Biochemist: What is the target, and where does the binder sit?

Structural biologist: It is a DUF3127 domain-containing protein from Bacteroidota, possibly just one domain. The site is mostly strands, with exposed aromatic rings among charged side chains. Every structure and outcome here is computed, with no experiment to confirm it.

Biochemist: The target sequence is: MALSVKGKVDQILKPESGVSRAGKEWSKQEFVIETDEQYPRKVCFTLFGDKVDLVKGLSAGEEVDVSFNLESREYNGRWFHNINAWKIDKVSADGNLPEPPPEFGMDDIPPEPSEDSAGDLPF

The starting design, a helical minibinder of 88 residues, is: GPEEMMAMFEKIYDMIMAYMNELRDSGLSAKKVRKKAAKYKKDLEDEAGEQGEEFRDFVKEAFGIIAEDYIQELAAAEAAASGAPNNQ

Modelled complex:
């Protein structure tokens, strides 16, 4: 069964991108929702590559239903996690939008240091 | 320092996941995914290894398992779509 969760967009984080030494471009963007539950929880989703476009037109405060996959990897006693979003449905936009969605707050993000986002590896 | 090493592991993990998700979205067959994944894995191992052998080992282990898991999943889906029994 597909995994999904409803919530309200809390924030849209700074996009990251780079080019590997092999010349392979990559991109990543994270966004956070607060789940629509009795005790709301924040969930940070990751979008890779073309999926970054899914947050286009999304803004903080919007109600969404996010479809995702869970994936984790253990290394040296530490777990690395990925909550991989692959679909975002706007719930409050069921055919009746009284106003256009606001743009994302992405232009509020300060320029990131170029070394971490510009190169093959961050070193 | 340990914080810098952890940041490097996280960035390498991001690179692995970015490429794996590109493969997942590519529409390529399991056979083509296996070939492409093996090539990129070697390239990323070499790139990471310049930063330290622990990073090369991380790529070898993590990318290898994530790619193989996807390839097996894809091969099973291909078998189901063709009507052939899959290995469940």
């Amino acid at each position: 069964m597909a995994l999904s969760v409803k919530g309200k967009v809390d924030q849209i984080l700074k996009p990251e991108s780079g080019v590997s030494r092999a010349g392979k471009e990559w991109s990543k963007q994270e966004f956070v929702i607060e789940t629509d539950e009795q005790y709301p929880r924040k969930v940070c989703f990751t979008l890779f590559g073309d999926k970054v476009d899914l947050v286009k037109g999304l803004s903080a405060g919007e109600e969404v239903d996010v479809s995702f996959n869970l994936e984790s990897r253990e290394y040296n006693g530490r777990w690395f996690h990925n909550i991989n979003a692959w679909k975002i449905d706007k719930v409050s936009a069921d055919g009746n939008l009284p106003e256009p969605p606001p743009e994302f707050g992405m232009d509020d993000i300060p320029p990131e240091p170029s070394e971490d986002s510009a190169g093959d590896l961050p070193f | 320092g340990p914080e810098e090493m952890m940041a490097m592991f996280e960035k390498i993990y991001d690179m692995i996941m970015a490429y794996m998700n590109e493969l997942r979205d590519s529409g390529l067959s399991a056979k083509k995914v296996r070939k492409k994944a093996a090539k990129y894995k070697k390239d990323l191992e070499d790139e990471a290894g310049e930063q330290g052998e622990e990073f090369r080992d991380f790529v070898k282990e993590a990318f290898g398992i994530i790619a193989e898991d996807y390839i097996q999943e894809l091969a099973a889906a291909e078998a189901a779509a063709s009507g052939a029994p899959n290995n469940q």

With tyrosine in place of the binder's Gln51, how does binding compare with the start?

Structural biologist: It is predicted to be comparable. Neither side chain at this helix 2 position keeps hold of the target, and the start remains the running best.

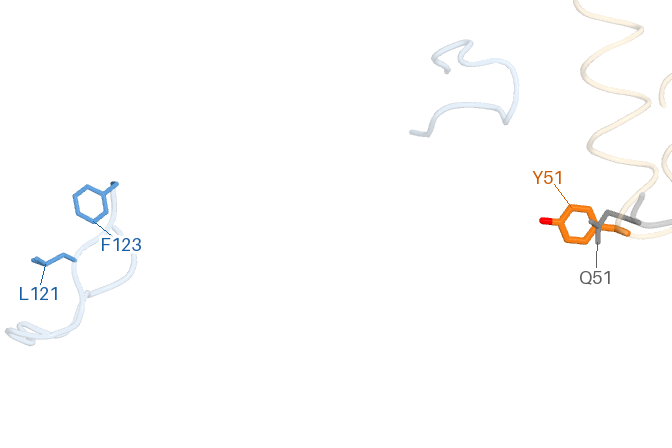
Tyrosine (orange) in place of Gln51 (gray), with target Leu121 and Phe123 in blue. Dashes in these pictures mark polar contacts in a single prediction; some don't hold up in repeat predictions, and the text doesn't count them.

Biochemist: Should phenylalanine in place of Asp43 and glutamate in place of Ala62 go into affinity maturation?

Structural biologist: No, together they weaken predicted binding. Asp43 in helix 2 originally meets target Ala22, and Ala62 in helix 3 meets target Arg73. The mutant cannot be placed reliably, so neither mutation can be singled out.

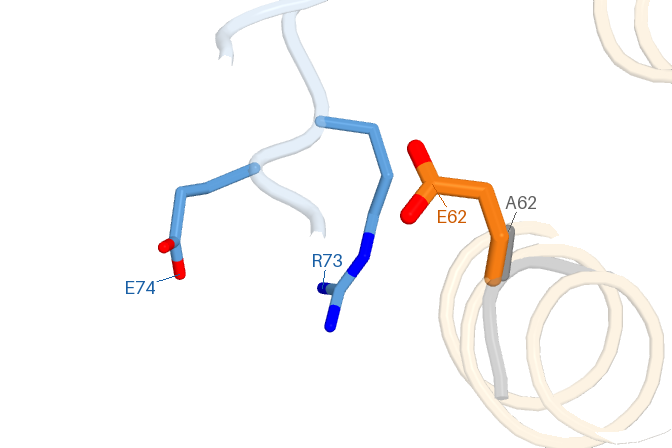
Glutamate in place of Ala62, overlaid on the earlier pose, with target Arg73 and Glu74.

Biochemist: Should I expect isoleucine in place of Ala62 to boost binding?

Structural biologist: Yes, a large boost is predicted, making this the running best. Position 62 switches from target Arg73 to Tyr75, whose ring probably suits a larger nonpolar neighbour. The gain comes even though binder Phe9 loses target Tyr75 and binder Glu10 eases off target Phe80.

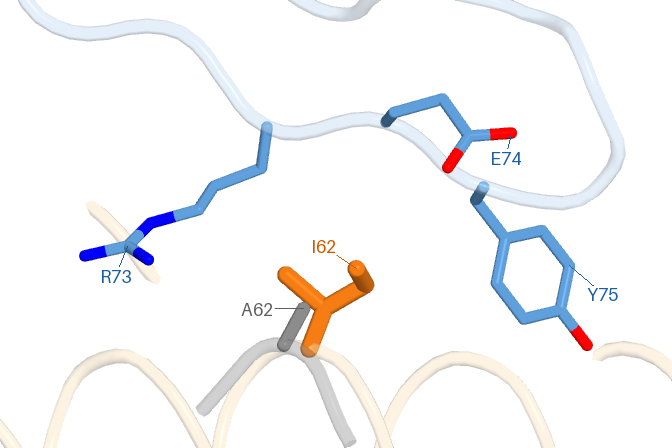
Isoleucine in place of Ala62, with target Arg73, Glu74 and Tyr75.

Biochemist: How does tryptophan in place of Asp57 compare with the running best?

Structural biologist: Modelled binding is far worse, so it is dropped. Asp57 in helix 3 only grazes target Tyr75. The bulky ring may not fit, but the mutant's placement is too uncertain to tell.

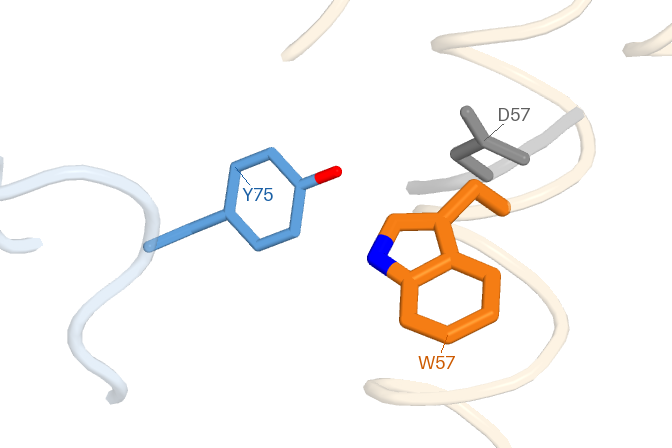
Tryptophan in place of Asp57, with target Tyr75.

Biochemist: Does arginine in place of Lys11 belong in the maturation round?

Structural biologist: It is optional, as predicted binding hardly moves. Either positive side chain in helix 1 just brushes target Trp26. Binder Glu10 gains contacts with target Arg78 and Phe80 to no evident benefit, and Lys11 stays.

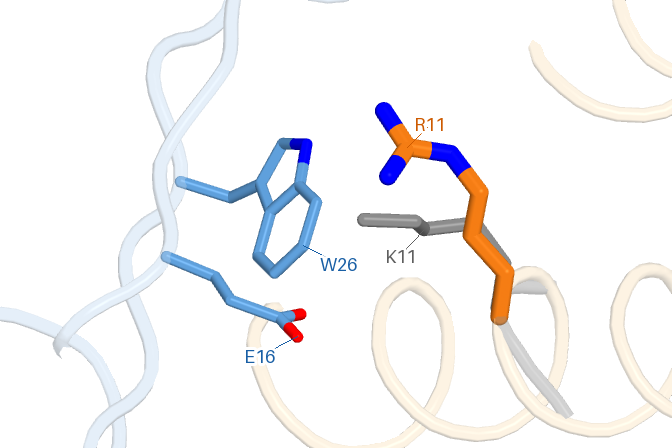
Arginine in place of Lys11, with target Glu16 and Trp26.

Biochemist: Is threonine in place of Tyr40 likely to strengthen binding?

Structural biologist: Yes, a gain is expected, and it joins the running best. The helix 2 tyrosine leans on target Lys24, which threonine scarcely reaches. The smaller residue may make room for binder Tyr19, which now hydrogen bonds to that lysine's backbone and rests against target Trp26. Meanwhile, binder Met15 loses target Ser20.

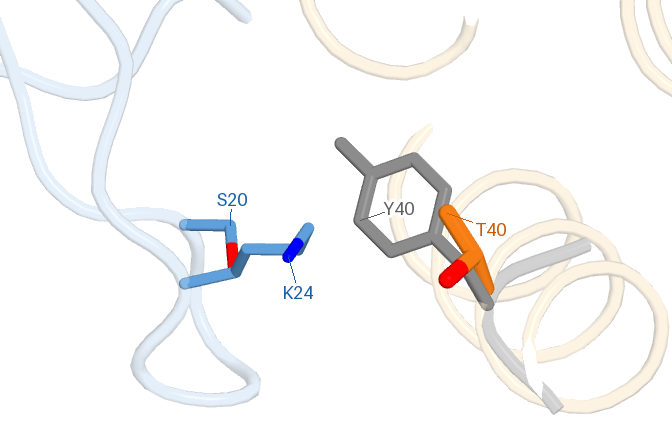
Threonine in place of Tyr40, with target Ser20 and Lys24.

Biochemist: How does the binder fare with phenylalanine in place of Tyr13?

Structural biologist: About equally in the prediction, so the running best stands. This helix 1 ring keeps target Phe80 and His81 and adds Arg73, while binder Tyr19 loses its hydrogen bond. The hydroxyl at position 13 appears dispensable.

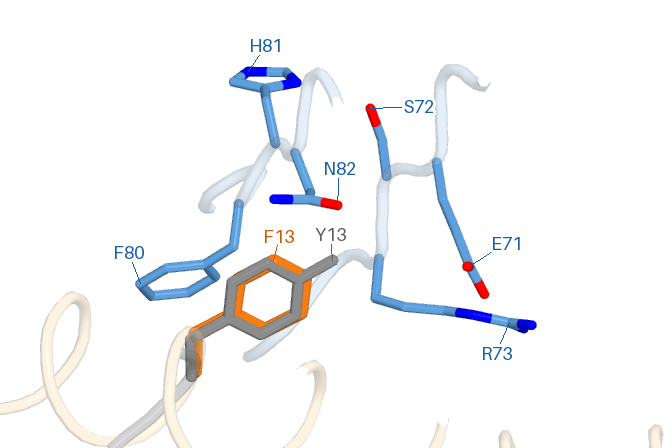
Phenylalanine in place of Tyr13, with target Arg73, Phe80 and His81.

Biochemist: Should aspartate in place of Met6 and isoleucine in place of Glu47 go forward?

Structural biologist: No, computed binding falls. Met6 in helix 1 lies against target Arg78 and Phe80; aspartate forms a salt bridge with the arginine but loses the ring. Glu47 in helix 2 touches target Ser20 and Arg21 and hydrogen bonds to the latter's backbone, whereas isoleucine keeps only Ser20. Either loss could matter.

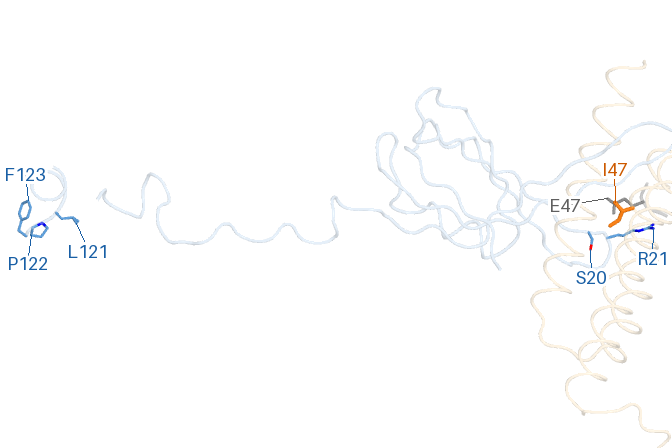
Isoleucine in place of Glu47, with target Ser20 and Arg21.

Biochemist: Would you expect a boost from phenylalanine in place of Tyr13 plus tyrosine in place of Glu47?

Structural biologist: No, expect a decline, and the pair is set aside. Phe13 sits as it does alone, but Tyr47 finds no lasting partner. Since Phe13 by itself is neutral, the likely cause is losing the glutamate's hold on target Ser20 and Arg21.

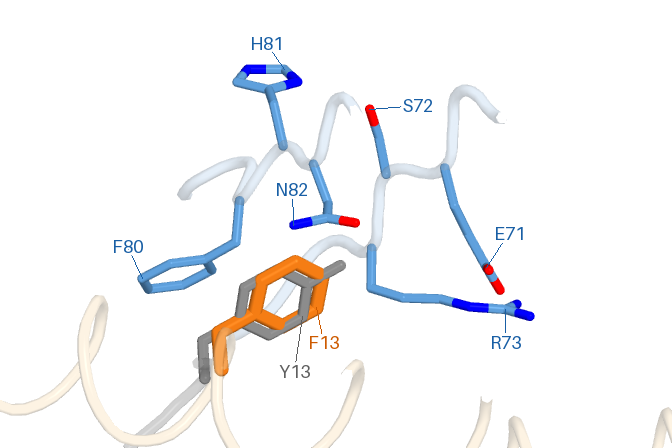
Phenylalanine in place of Tyr13 in this double mutant, with target Arg73, Phe80 and His81.

Biochemist: With phenylalanine in place of Met15, how does binding compare?

Structural biologist: It is predicted to be far weaker, so Met15 stays. This helix 1 methionine touches target Trp26, and the ring also reaches Ser20 and Lys24. However, binder Tyr19 loses both its hydrogen bond and its contact with Trp26, suggesting that the ring crowds a useful neighbour.

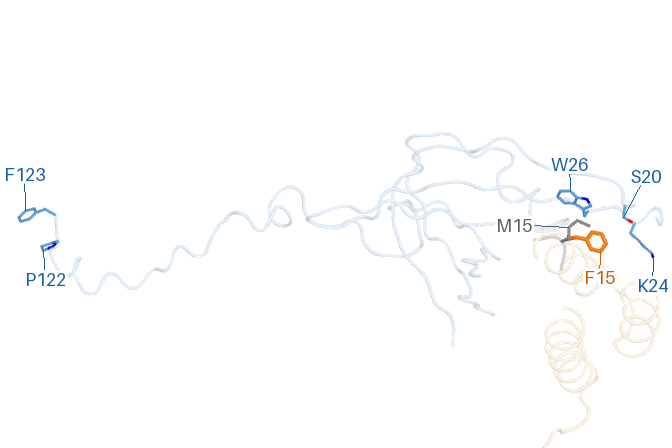
Phenylalanine in place of Met15, with target Ser20, Lys24 and Trp26.

Biochemist: Is phenylalanine in place of Ala18 worth including in maturation?

Structural biologist: It is optional and left out, since modelled binding seems unaffected. Alanine in helix 1 meets target Phe48, and the ring adds Glu25, Trp26 and Gly49. Losses may offset this: binder Tyr19 leaves target Trp26, and binder Glu22 loses its salt bridge to target Lys24.

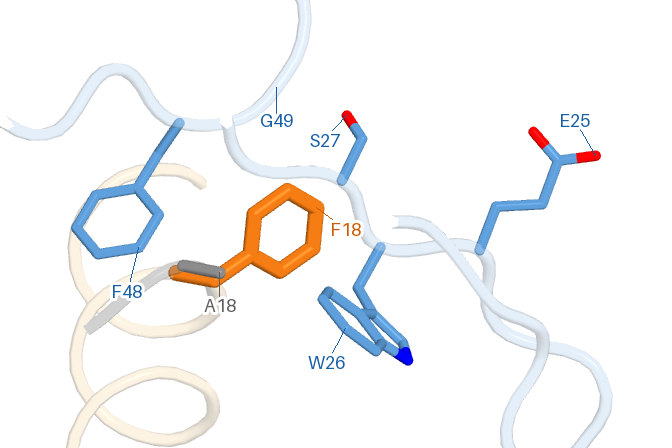
Phenylalanine in place of Ala18, with target Glu25, Trp26, Phe48 and Gly49.

Biochemist: Should I expect tighter binding from leucine in place of Glu10?

Structural biologist: No, expect little change, and Glu10 remains. Leucine in helix 1 settles against target Phe80, which glutamate only skims, but the added nonpolar contact brings no clear advantage.

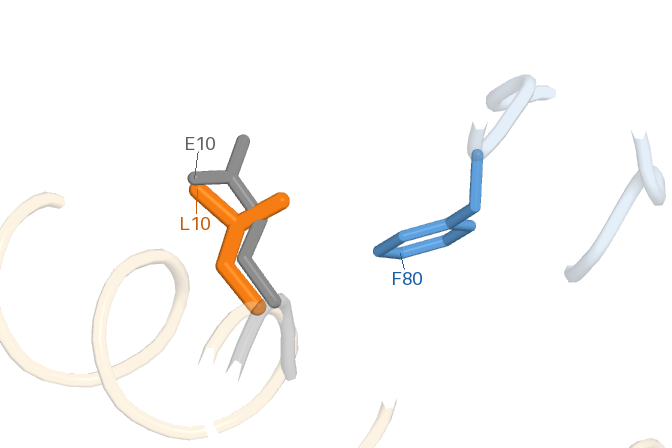
Leucine in place of Glu10, with target Phe80.

Biochemist: How do isoleucine in place of Arg24 and valine in place of Gln51 compare with the running best?

Structural biologist: The mutant is predicted to bind worse and is not kept. Binder Arg24 in helix 1 forms a salt bridge with target Glu71, which isoleucine cannot do, while position 51 stays out of contact. Binder Glu22 also loses its bridge to target Lys24. Lost charge pairing is a plausible cause, though neither mutation is tried alone.

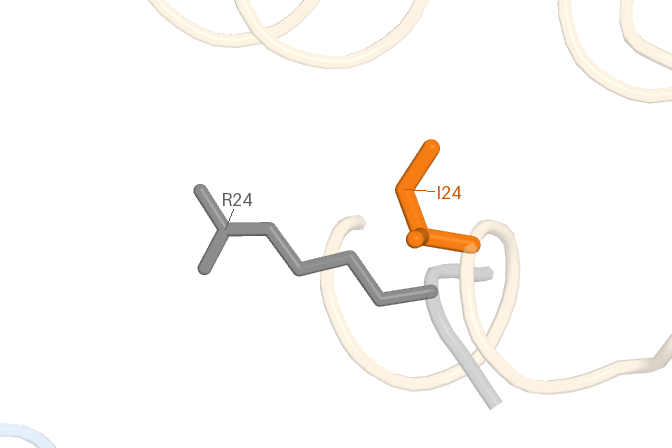
Isoleucine in place of Arg24, with the old binder overlaid on the new pose and no target residue near enough to draw.

Biochemist: Should glutamate in place of Asp14 and asparagine in place of Glu22 enter the round?

Structural biologist: No, this helix 1 pair sharply undermines predicted binding. Glu14 preserves the salt bridge to target Lys28 but approaches the target's negative Glu16 and Glu30. Uncharged Asn22 gives up the bridge to target Lys24. Repulsion and lost attraction may both contribute.

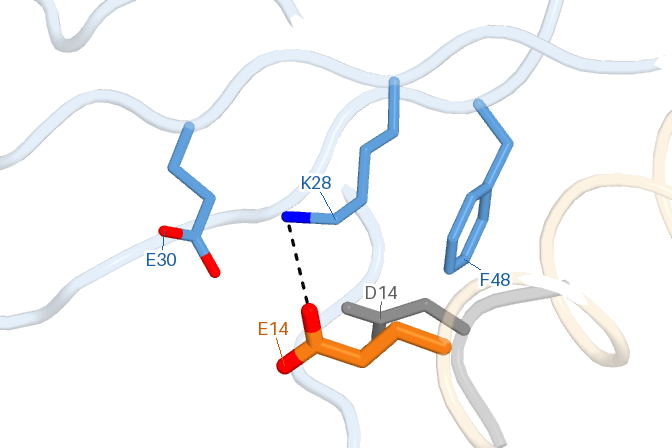
Glutamate in place of Asp14, with target Lys28, Glu30 and Phe48.

Biochemist: Is a boost likely from phenylalanine in place of Tyr13 with serine in place of Ile65?

Structural biologist: Yes, one is predicted, and both enter the running best. Ile65 in helix 3 hardly reaches target Arg73, whereas serine hydrogen bonds to it. Phe13 again adds contact with that arginine, and binder Phe9 regains target Tyr75. Because Phe13 alone is neutral, serine probably drives the gain, perhaps with the ring's help.

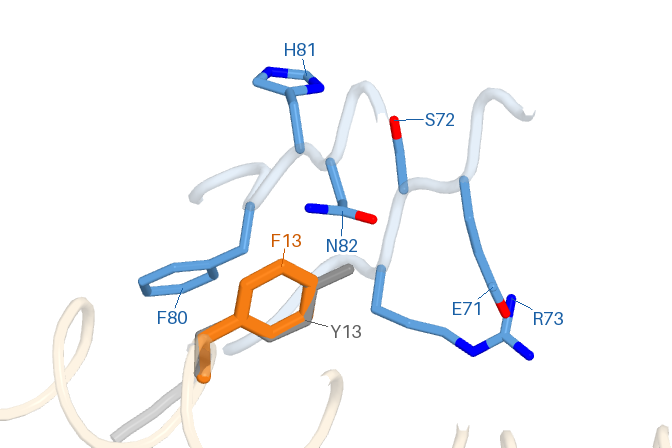
Phenylalanine in place of Tyr13 in the Ser65 mutant, with target Arg73, Phe80 and His81.

Biochemist: With aspartate in place of Glu10 and phenylalanine in place of Leu44, how does binding compare?

Structural biologist: Computed binding is worse, so neither is kept. Position 10 trades contact with target Phe80 for a salt bridge to Arg78. In helix 2, Leu44 has no stable partner and phenylalanine merely brushes target Ser20. The binder shifts and its Glu47 loses that serine, but which mutation is responsible is unclear.

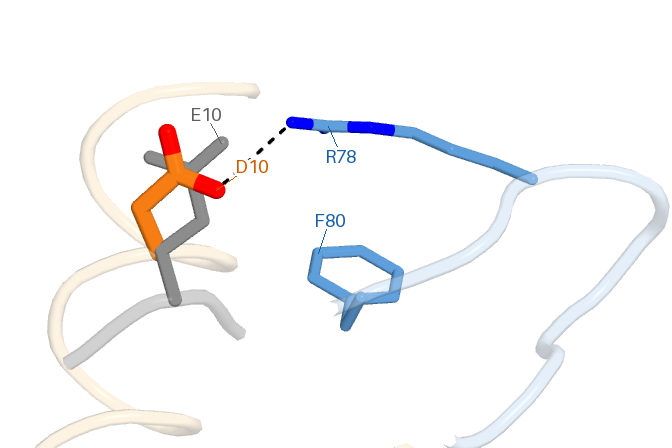
Aspartate in place of Glu10, with target Arg78 and Phe80.

Biochemist: Which design is best overall?

Structural biologist: The one carrying Phe13, Thr40, Ile62 and Ser65. It has a confidently modelled interface and is predicted to bind far better than the start.

Its sequence is: GPEEMMAMFEKIFDMIMAYMNELRDSGLSAKKVRKKAAKTKKDLEDEAGEQGEEFRDFVKEIFGSIAEDYIQELAAAEAAASGAPNNQ

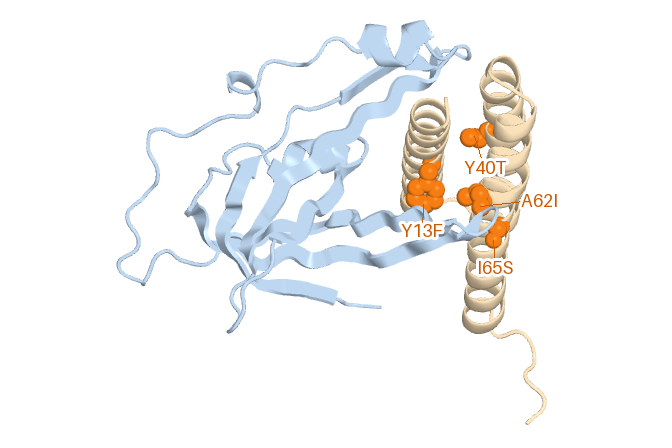
The final complex, with the target pale blue, the binder pale orange and the mutated side chains as orange spheres.

Biochemist: What does this target want from a binder?

Structural biologist: The predictions favor nonpolar cover for the target's rings: binder Met6, Phe9, Phe58 and an aromatic residue at 13 around Phe80, isoleucine at 62 against Tyr75, Met15 and Tyr19 against Trp26, and Met17 and Ala18 against Phe48. They also favor small polar side chains at binder positions 40 and 65, near target Lys24 and Arg73 respectively.

Around that core, they favor keeping binder Asp14, Glu22, Arg24 and Glu47 paired with target Lys28, Lys24, Glu71 and the Arg21 backbone, in that order, although this evidence comes from double mutants. They disfavor phenylalanine at 15, tyrosine at 47 and tryptophan at 57, and give no reward for the extra contact made by phenylalanine at 18 or leucine at 10.